Reshaping a minibinder against a ferritin family protein

A tryptophan with a second tryptophan right beside it offers a broad aromatic surface at one end of this binding site. It belongs to the target, a ferritin family protein from a Clostridiaceae bacterium. Every structure and binding effect described here is predicted by computer, and none is measured in a laboratory.

Target sequence: MRKDLEILQQGMLNEVEGATFYRLAAEKAEDEEIKENFLTLAEEEDSHYSYLKKMFEAIAEDKKVDFESFVNQVDSPKIFRWGMKEADNPELLVTVYGLAIQNEKKSIDFYRDMQKEVESEDVLKLLKQLEEWEYAHLKQFLPLYDYYKDEWWSDQSFAPF

Starting binder, 63 residues: QDELIDKLLKNFDKLFKDYLEFIRNNFNPSLPKEQFPQFEKKLKRIFKDIKKDFKEKLKKKFQ

Folding the sequences together gives this model.
Amino acid sequence: MRKDLEILQQGMLNEVEGATFYRLAAEKAEDEEIKENFLTLAEEEDSHYSYLKKMFEAIAEDKKVDFESFVNQVDSPKIFRWGMKEADNPELLVTVYGLAIQNEKKSIDFYRDMQKEVESEDVLKLLKQLEEWEYAHLKQFLPLYDYYKDEWWSDQSFAPF
Amino acid sequence: QDELIDKLLKNFDKLFKDYLEFIRNNFNPSLPKEQFPQFEKKLKRIFKDIKKDFKEKLKKKFQ
Repeated sequence: MRKDLEILQQGMLNEVEGATFYRLAAEKAEDEEIKENFLTLAEEEDSHYSYLKKMFEAIAEDKKVDFESFVNQVDSPKIFRWGMKEADNPELLVTVYGLAIQNEKKSIDFYRDMQKEVESEDVLKLLKQLEEWEYAHLKQFLPLYDYYKDEWWSDQSFAPF
Repeated sequence: QDELIDKLLKNFDKLFKDYLEFIRNNFNPSLPKEQFPQFEKKLKRIFKDIKKDFKEKLKKKFQ
């Protein structure tokens, strides 16, 4: 259980970091739809923090957790419309989406790897759910990255014809 | 706390390091390999600005 508490604390830190980054990304967004998407992502990361914190407190107090009650009250991650438009500053967008991908991969790897280490069945279920939620975020960033990566790198290439 | 902010900034530096490694391992055929050092330099400059803004948001969050 002490290991479980350390894992939950690190998860909470990861979610704070991610939520803060997505709020920064919202401030840098070029249009309102992209801004709202990043703000919603930040709120989803805040919800992940809250679930980790509730689990931490329950384990620390030796209480049972009704995990099904947590999960059933939460909607699946939002699937956003990102509007893949030509960007005024594709270098910035490529960097922002690249960092978002690494943030989601870090969280996925952490939650997946820690499933092998946790002792509580309730913590295990939470980590499995968090891995799935973060994977849903990753899947949205990959095509955005490819689109703006190609736009920026095309601007660096010579026009052949 | 300054200590927490410093830890989060180190984690942010690692995210960027992993991003650079990801790009290097998945090199885009449209970007000539000899231009990669200049490409990295541009990304490091962009990241420096992003990190500055990220640090300020962390300070506000933990005030």

The binder lays two helices, joined by a loop, across the target. The first runs from target Glu17 past Leu99 to Tyr145. The second returns from the target's Trp152 and Trp153, past Leu92 and Leu24, to Val16. Each design makes one or more swaps in the current lead, the best binder so far. Swapped residues are always the binder's.

If we introduce Gln38 to Arg and Ile50 to Leu, we see tighter predicted binding. On the second helix, Ile50 lies against target Leu92, Thr95 and Leu99, whereas Leu50 keeps Leu92 and turns toward Leu24 and Lys28. Arg38 just grazes target Gln156 and Phe158, where glutamine had no stable partner. Leucine's shape may suit this largely greasy patch, but the swaps are not tested separately. Both carry forward.

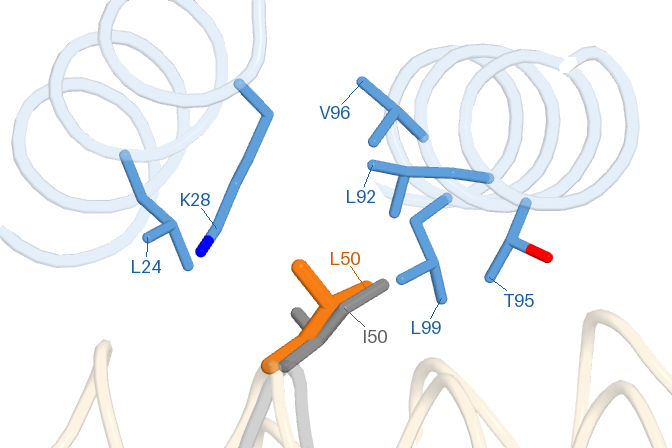
Binder Ile50 to Leu, with the old side chain gray, the new one orange, and target residues, including Leu24, Lys28 and Leu92, blue. The close-ups each come from a single predicted structure, whose polar contacts are dashed; some don't hold up in repeat predictions, and the text doesn't count them.

We try Phe16 to Val, and modelled binding drops sharply. Both side chains reach from the first helix to target Leu99, but binder Tyr19 now loses its hydrogen bond to the backbone of target Val94. Valine probably fills the space less well and is less comfortable in a helix. Phe16 stays.

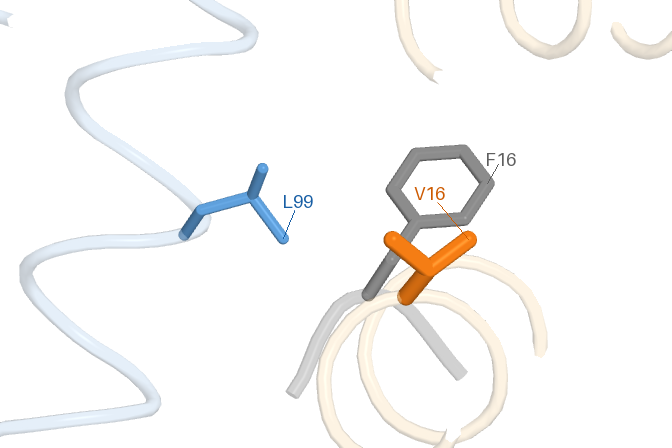
Binder Phe16 to Val beside target Leu99.

For predicted binding, Leu31 to His with Leu50 to Arg is highly detrimental. In the current lead, loop residue Leu31 meets target Phe158, and Leu50 sits among target Leu24, Lys28 and Leu92. The variant cannot be placed reliably, so its contacts are unknown, though a positive charge among leucines and a lysine is a plausible problem. We keep neither swap.

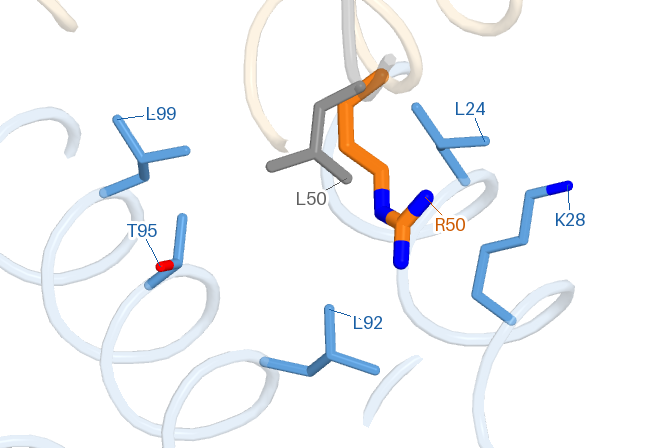
Binder Leu50 to Arg near target Leu24, Lys28 and Leu92.

With Leu15 to Phe and Leu43 to Phe in place, the binder is predicted to fall far short of the current lead. On the first helix, position 15 trades target Leu99 for Glu17. On the second, position 43 keeps target Trp152 and adds Val94. The larger rings may shift how the helices sit, and both are discarded.

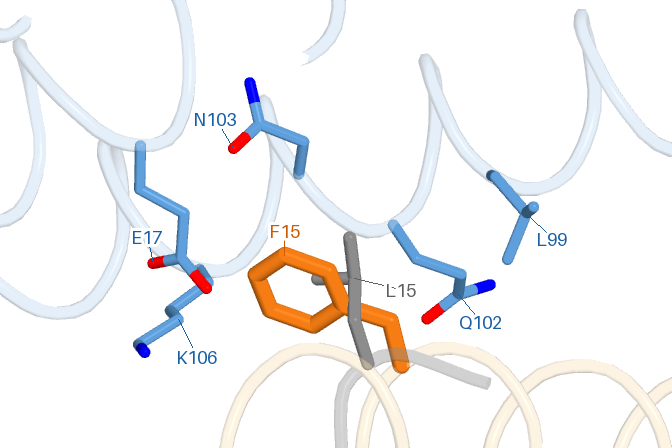
Binder Leu15 to Phe among target Glu17, Leu99, Gln102, Asn103 and Lys106.

With Phe22 to Met in place, the target is engaged better than by the current lead, as modelled. The first-helix ring only brushes target Gln102, Lys105 and Tyr145, while methionine settles against Tyr145, perhaps because its flexible chain follows the surface. Binder Lys42 loses a hydrogen bond to target Gln156, yet this design becomes the current lead.

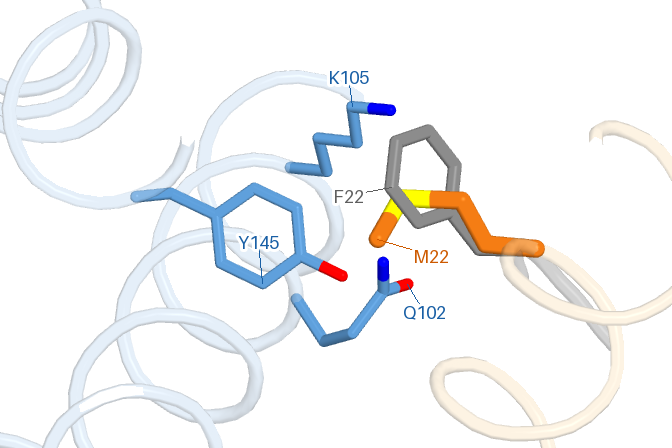
Binder Phe22 to Met near target Gln102, Lys105 and Tyr145.

If we introduce Gln35 to Lys, Phe39 to Lys and Ile46 to Val, all on the second helix, predicted binding stays about level. Lys39 keeps the ring's contacts with the target tryptophans, adding a hydrogen bond to the Trp152 backbone and a salt bridge to Asp155. Lys35 reaches target Phe161, and Val46 retains isoleucine's partners. Losses elsewhere may offset these gains, and the current lead stands.

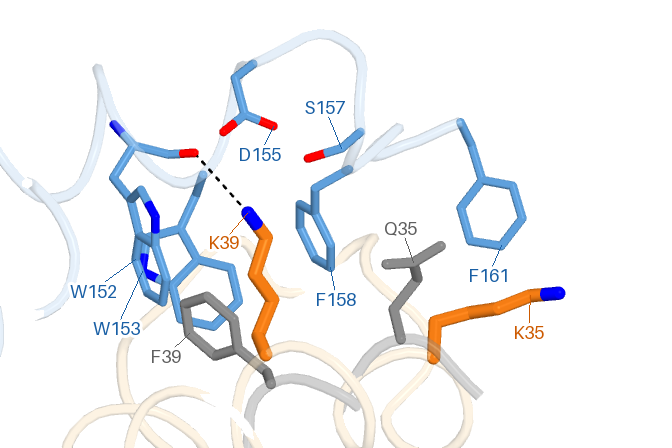
Binder Phe39 to Lys and Gln35 to Lys near target Trp152, Trp153, Asp155 and Phe161.

We try Asn28 to Lys, Lys42 to Gln and Phe54 to Lys, and computed binding falls steeply. On the second helix, Phe54 covers target Thr20, Phe21 and Leu24. Lysine keeps only Thr20, though it hydrogen bonds to the target's Glu17 backbone. Position 42 loses its salt bridge to target Glu91, and loop position 28 its faint contacts. Lost nonpolar cover and lost charge pairing could both matter, and nothing carries forward.

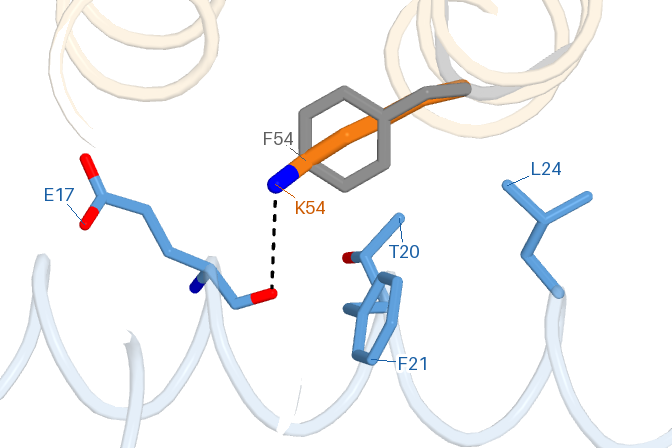
Binder Phe54 to Lys near target Glu17, Thr20, Phe21 and Leu24.

For predicted binding, combining Phe27 to His, Phe39 to His and Lys57 to Met is roughly neutral. Loop position 27 lets go of target Phe161, while His39 stays on both tryptophans. Met57 still lies along target Arg23, Leu24 and Glu27 but cannot form lysine's salt bridge to Glu27, which seems dispensable in this combination. The current lead is unchanged.

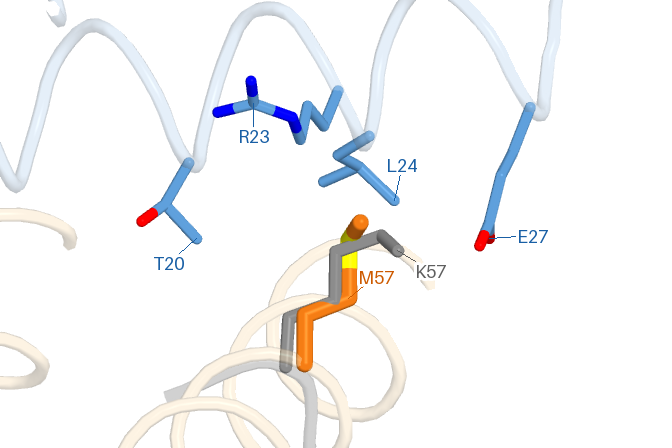
Binder Lys57 to Met beside target Arg23, Leu24 and Glu27.

With only Gln35 to Lys in place, the binder about matches the current lead in predicted binding. Either side chain merely skims the target around Phe158, suggesting a peripheral position. Binder Tyr19 loses its hydrogen bond to target Tyr145 at no evident cost. Gln35 stays.

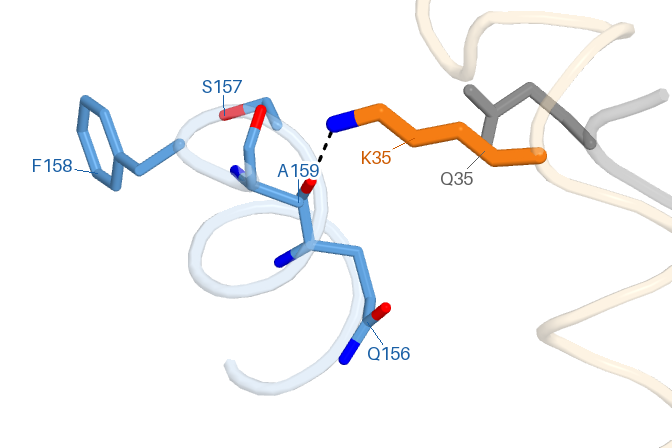
Binder Gln35 to Lys near target Gln156, Ser157 and Phe158.

With Phe39 to His alone, the target is expected to be engaged about as well as by the current lead. Histidine rests on target Trp152 and Trp153 as phenylalanine does, so this spot appears to accept a more polar ring. The swap is not adopted.

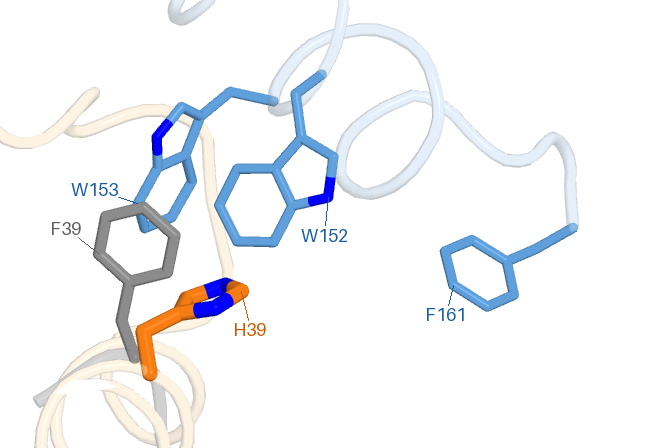
Binder Phe39 to His near target Trp152, Trp153 and Phe161.

If we introduce Lys7 to Ala and Leu50 to Arg, we see much looser predicted binding. Lys7 had touched target Leu13 from the first helix, and Leu50 the patch around target Leu24 and Leu92, but no trustworthy arrangement emerges for the variant. Arg50 is common to both designs that have behaved this way, making it the likely cause, although it is never tested alone. We discard both swaps.

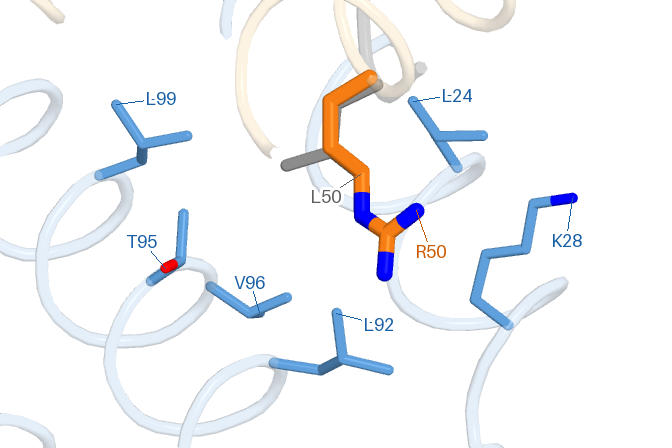
Binder Leu50 to Arg among target Leu24, Lys28, Leu92 and Val96.

We try Phe27 to Tyr, and modelled binding holds about steady. The loop's contact with target Phe161 fades to a light touch, which suggests that it contributes little. Phe27 remains.

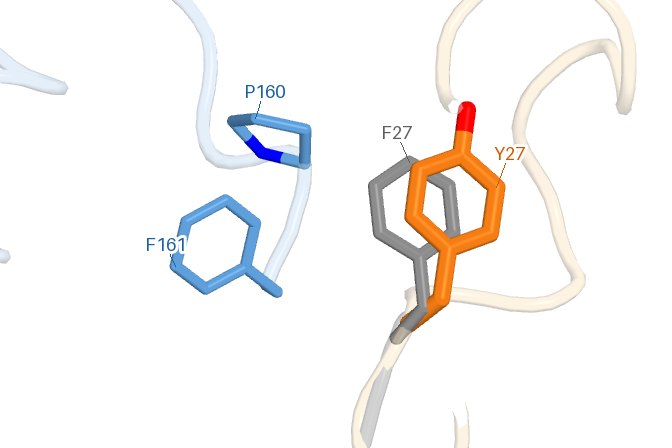
Binder Phe27 to Tyr beside target Pro160 and Phe161.

For computed binding, the set of Phe47 to Tyr, Leu50 to Phe and Asp53 to Gln is strongly detrimental. Along the second helix, Tyr47 largely withdraws from target Leu99, and Phe50 gains target Phe21 and Leu99 but leaves Leu92. Gln53 reduces a salt bridge with target Lys28 to a hydrogen bond. Crowding, an added hydroxyl and lost charge are all possible causes, and the set is dropped.

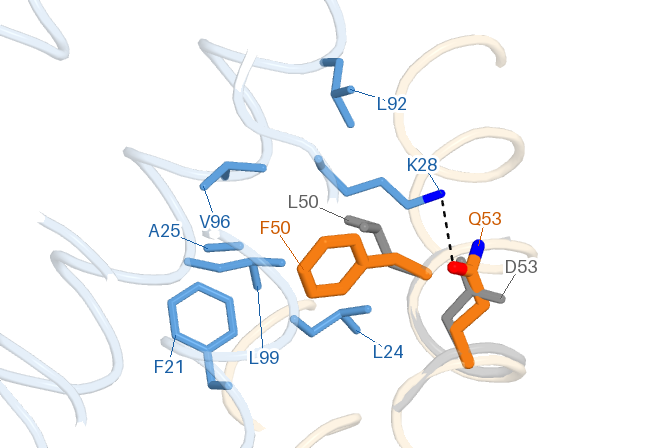
Binder Leu50 to Phe and Asp53 to Gln near target Phe21, Leu24, Lys28, Leu92 and Leu99.

With Tyr19 to Asn, Asn26 to Leu and Phe27 to Ile in place, the binder is predicted to underperform the current lead. On the first helix, Asn19 still touches target Gly98 and hydrogen bonds to Tyr145, but loses tyrosine's hold on Thr95 and the Val94 backbone. That shorter reach may outweigh the new contacts of Leu26 with target Tyr145 and Lys149, and of Ile27 with target Trp153. None is kept.

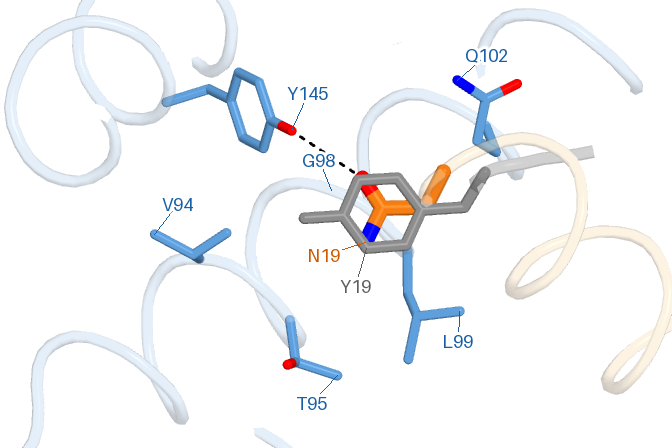
Binder Tyr19 to Asn near target Val94, Thr95, Gly98 and Tyr145.

With Leu8 to Gln, Phe12 to Ile and Phe16 to Leu in place, modelled engagement is far worse than for the current lead. The original residues form a greasy stripe on the first helix, over target Leu13, Glu17, Phe21 and Leu99. Thinning it may undermine the fit, but the variant has no dependable placement to show how. The originals stay.

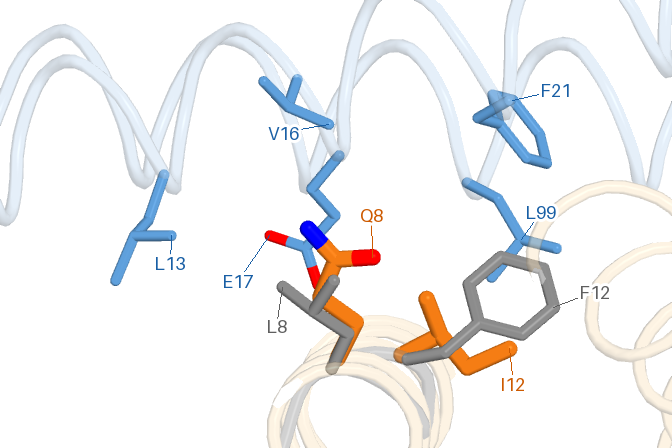
Binder Leu8 to Gln and Phe12 to Ile near target Leu13, Glu17, Phe21 and Leu99.

If we introduce Asn26 to Glu, Phe39 to Lys and Asp53 to Glu, we see tighter predicted binding. Where Asn26 only grazed target Phe161 from the end of the first helix, Glu26 hydrogen bonds to target Tyr145 and forms a salt bridge with Lys149. Lys39 keeps both target tryptophans and adds Phe158, aromatic surfaces that can suit a long, positive side chain. Glu53 preserves the salt bridge to target Lys28, though it nears the like-charged target Glu27. The new charge pair is an appealing explanation, but no design isolates it. All three carry forward.

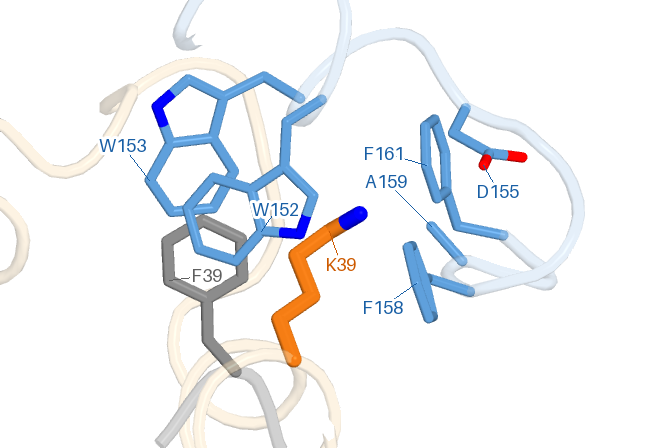
Binder Phe39 to Lys near target Trp152, Trp153 and Phe158.

This design is the best overall and is predicted to bind far better than the start. It carries Phe22 to Met, Asn26 to Glu, Gln38 to Arg, Phe39 to Lys, Ile50 to Leu and Asp53 to Glu.

Final sequence: QDELIDKLLKNFDKLFKDYLEMIRNEFNPSLPKEQFPRKEKKLKRIFKDLKKEFKEKLKKKFQ

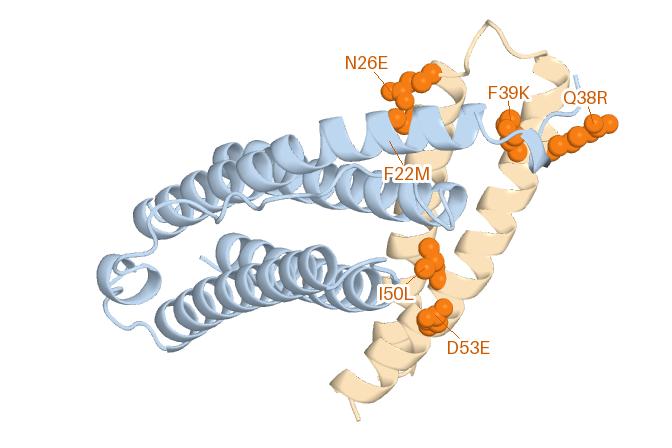
The whole final complex, with the target pale blue, the binder pale orange and side chains that differ from the start as orange spheres.

For this target, the predictions favor a closely fitted nonpolar core: binder Phe12 and Phe16 over target Leu99, binder Phe54 over target Phe21 and Leu24, and binder Leu50 between target Leu24 and Leu92. Near target Tyr145, they favor a long aromatic side chain at binder position 19 and a flexible methionine at 22. Of these preferences, only those at 16 and 22 rest on single swaps.

Around the core, the favored binder has acidic residues at 26 and 53 facing target Lys149 and Lys28. Binder positions 27 and 35 appear forgiving, and position 39 can meet the tryptophans with phenylalanine, histidine or lysine. The predictions argue against shrinking binder Phe16 or placing arginine at 50. Less certainly, since these swaps come in groups, they also argue against rings at 15, 43 and 50, a short side chain at 19, and a charge at 54.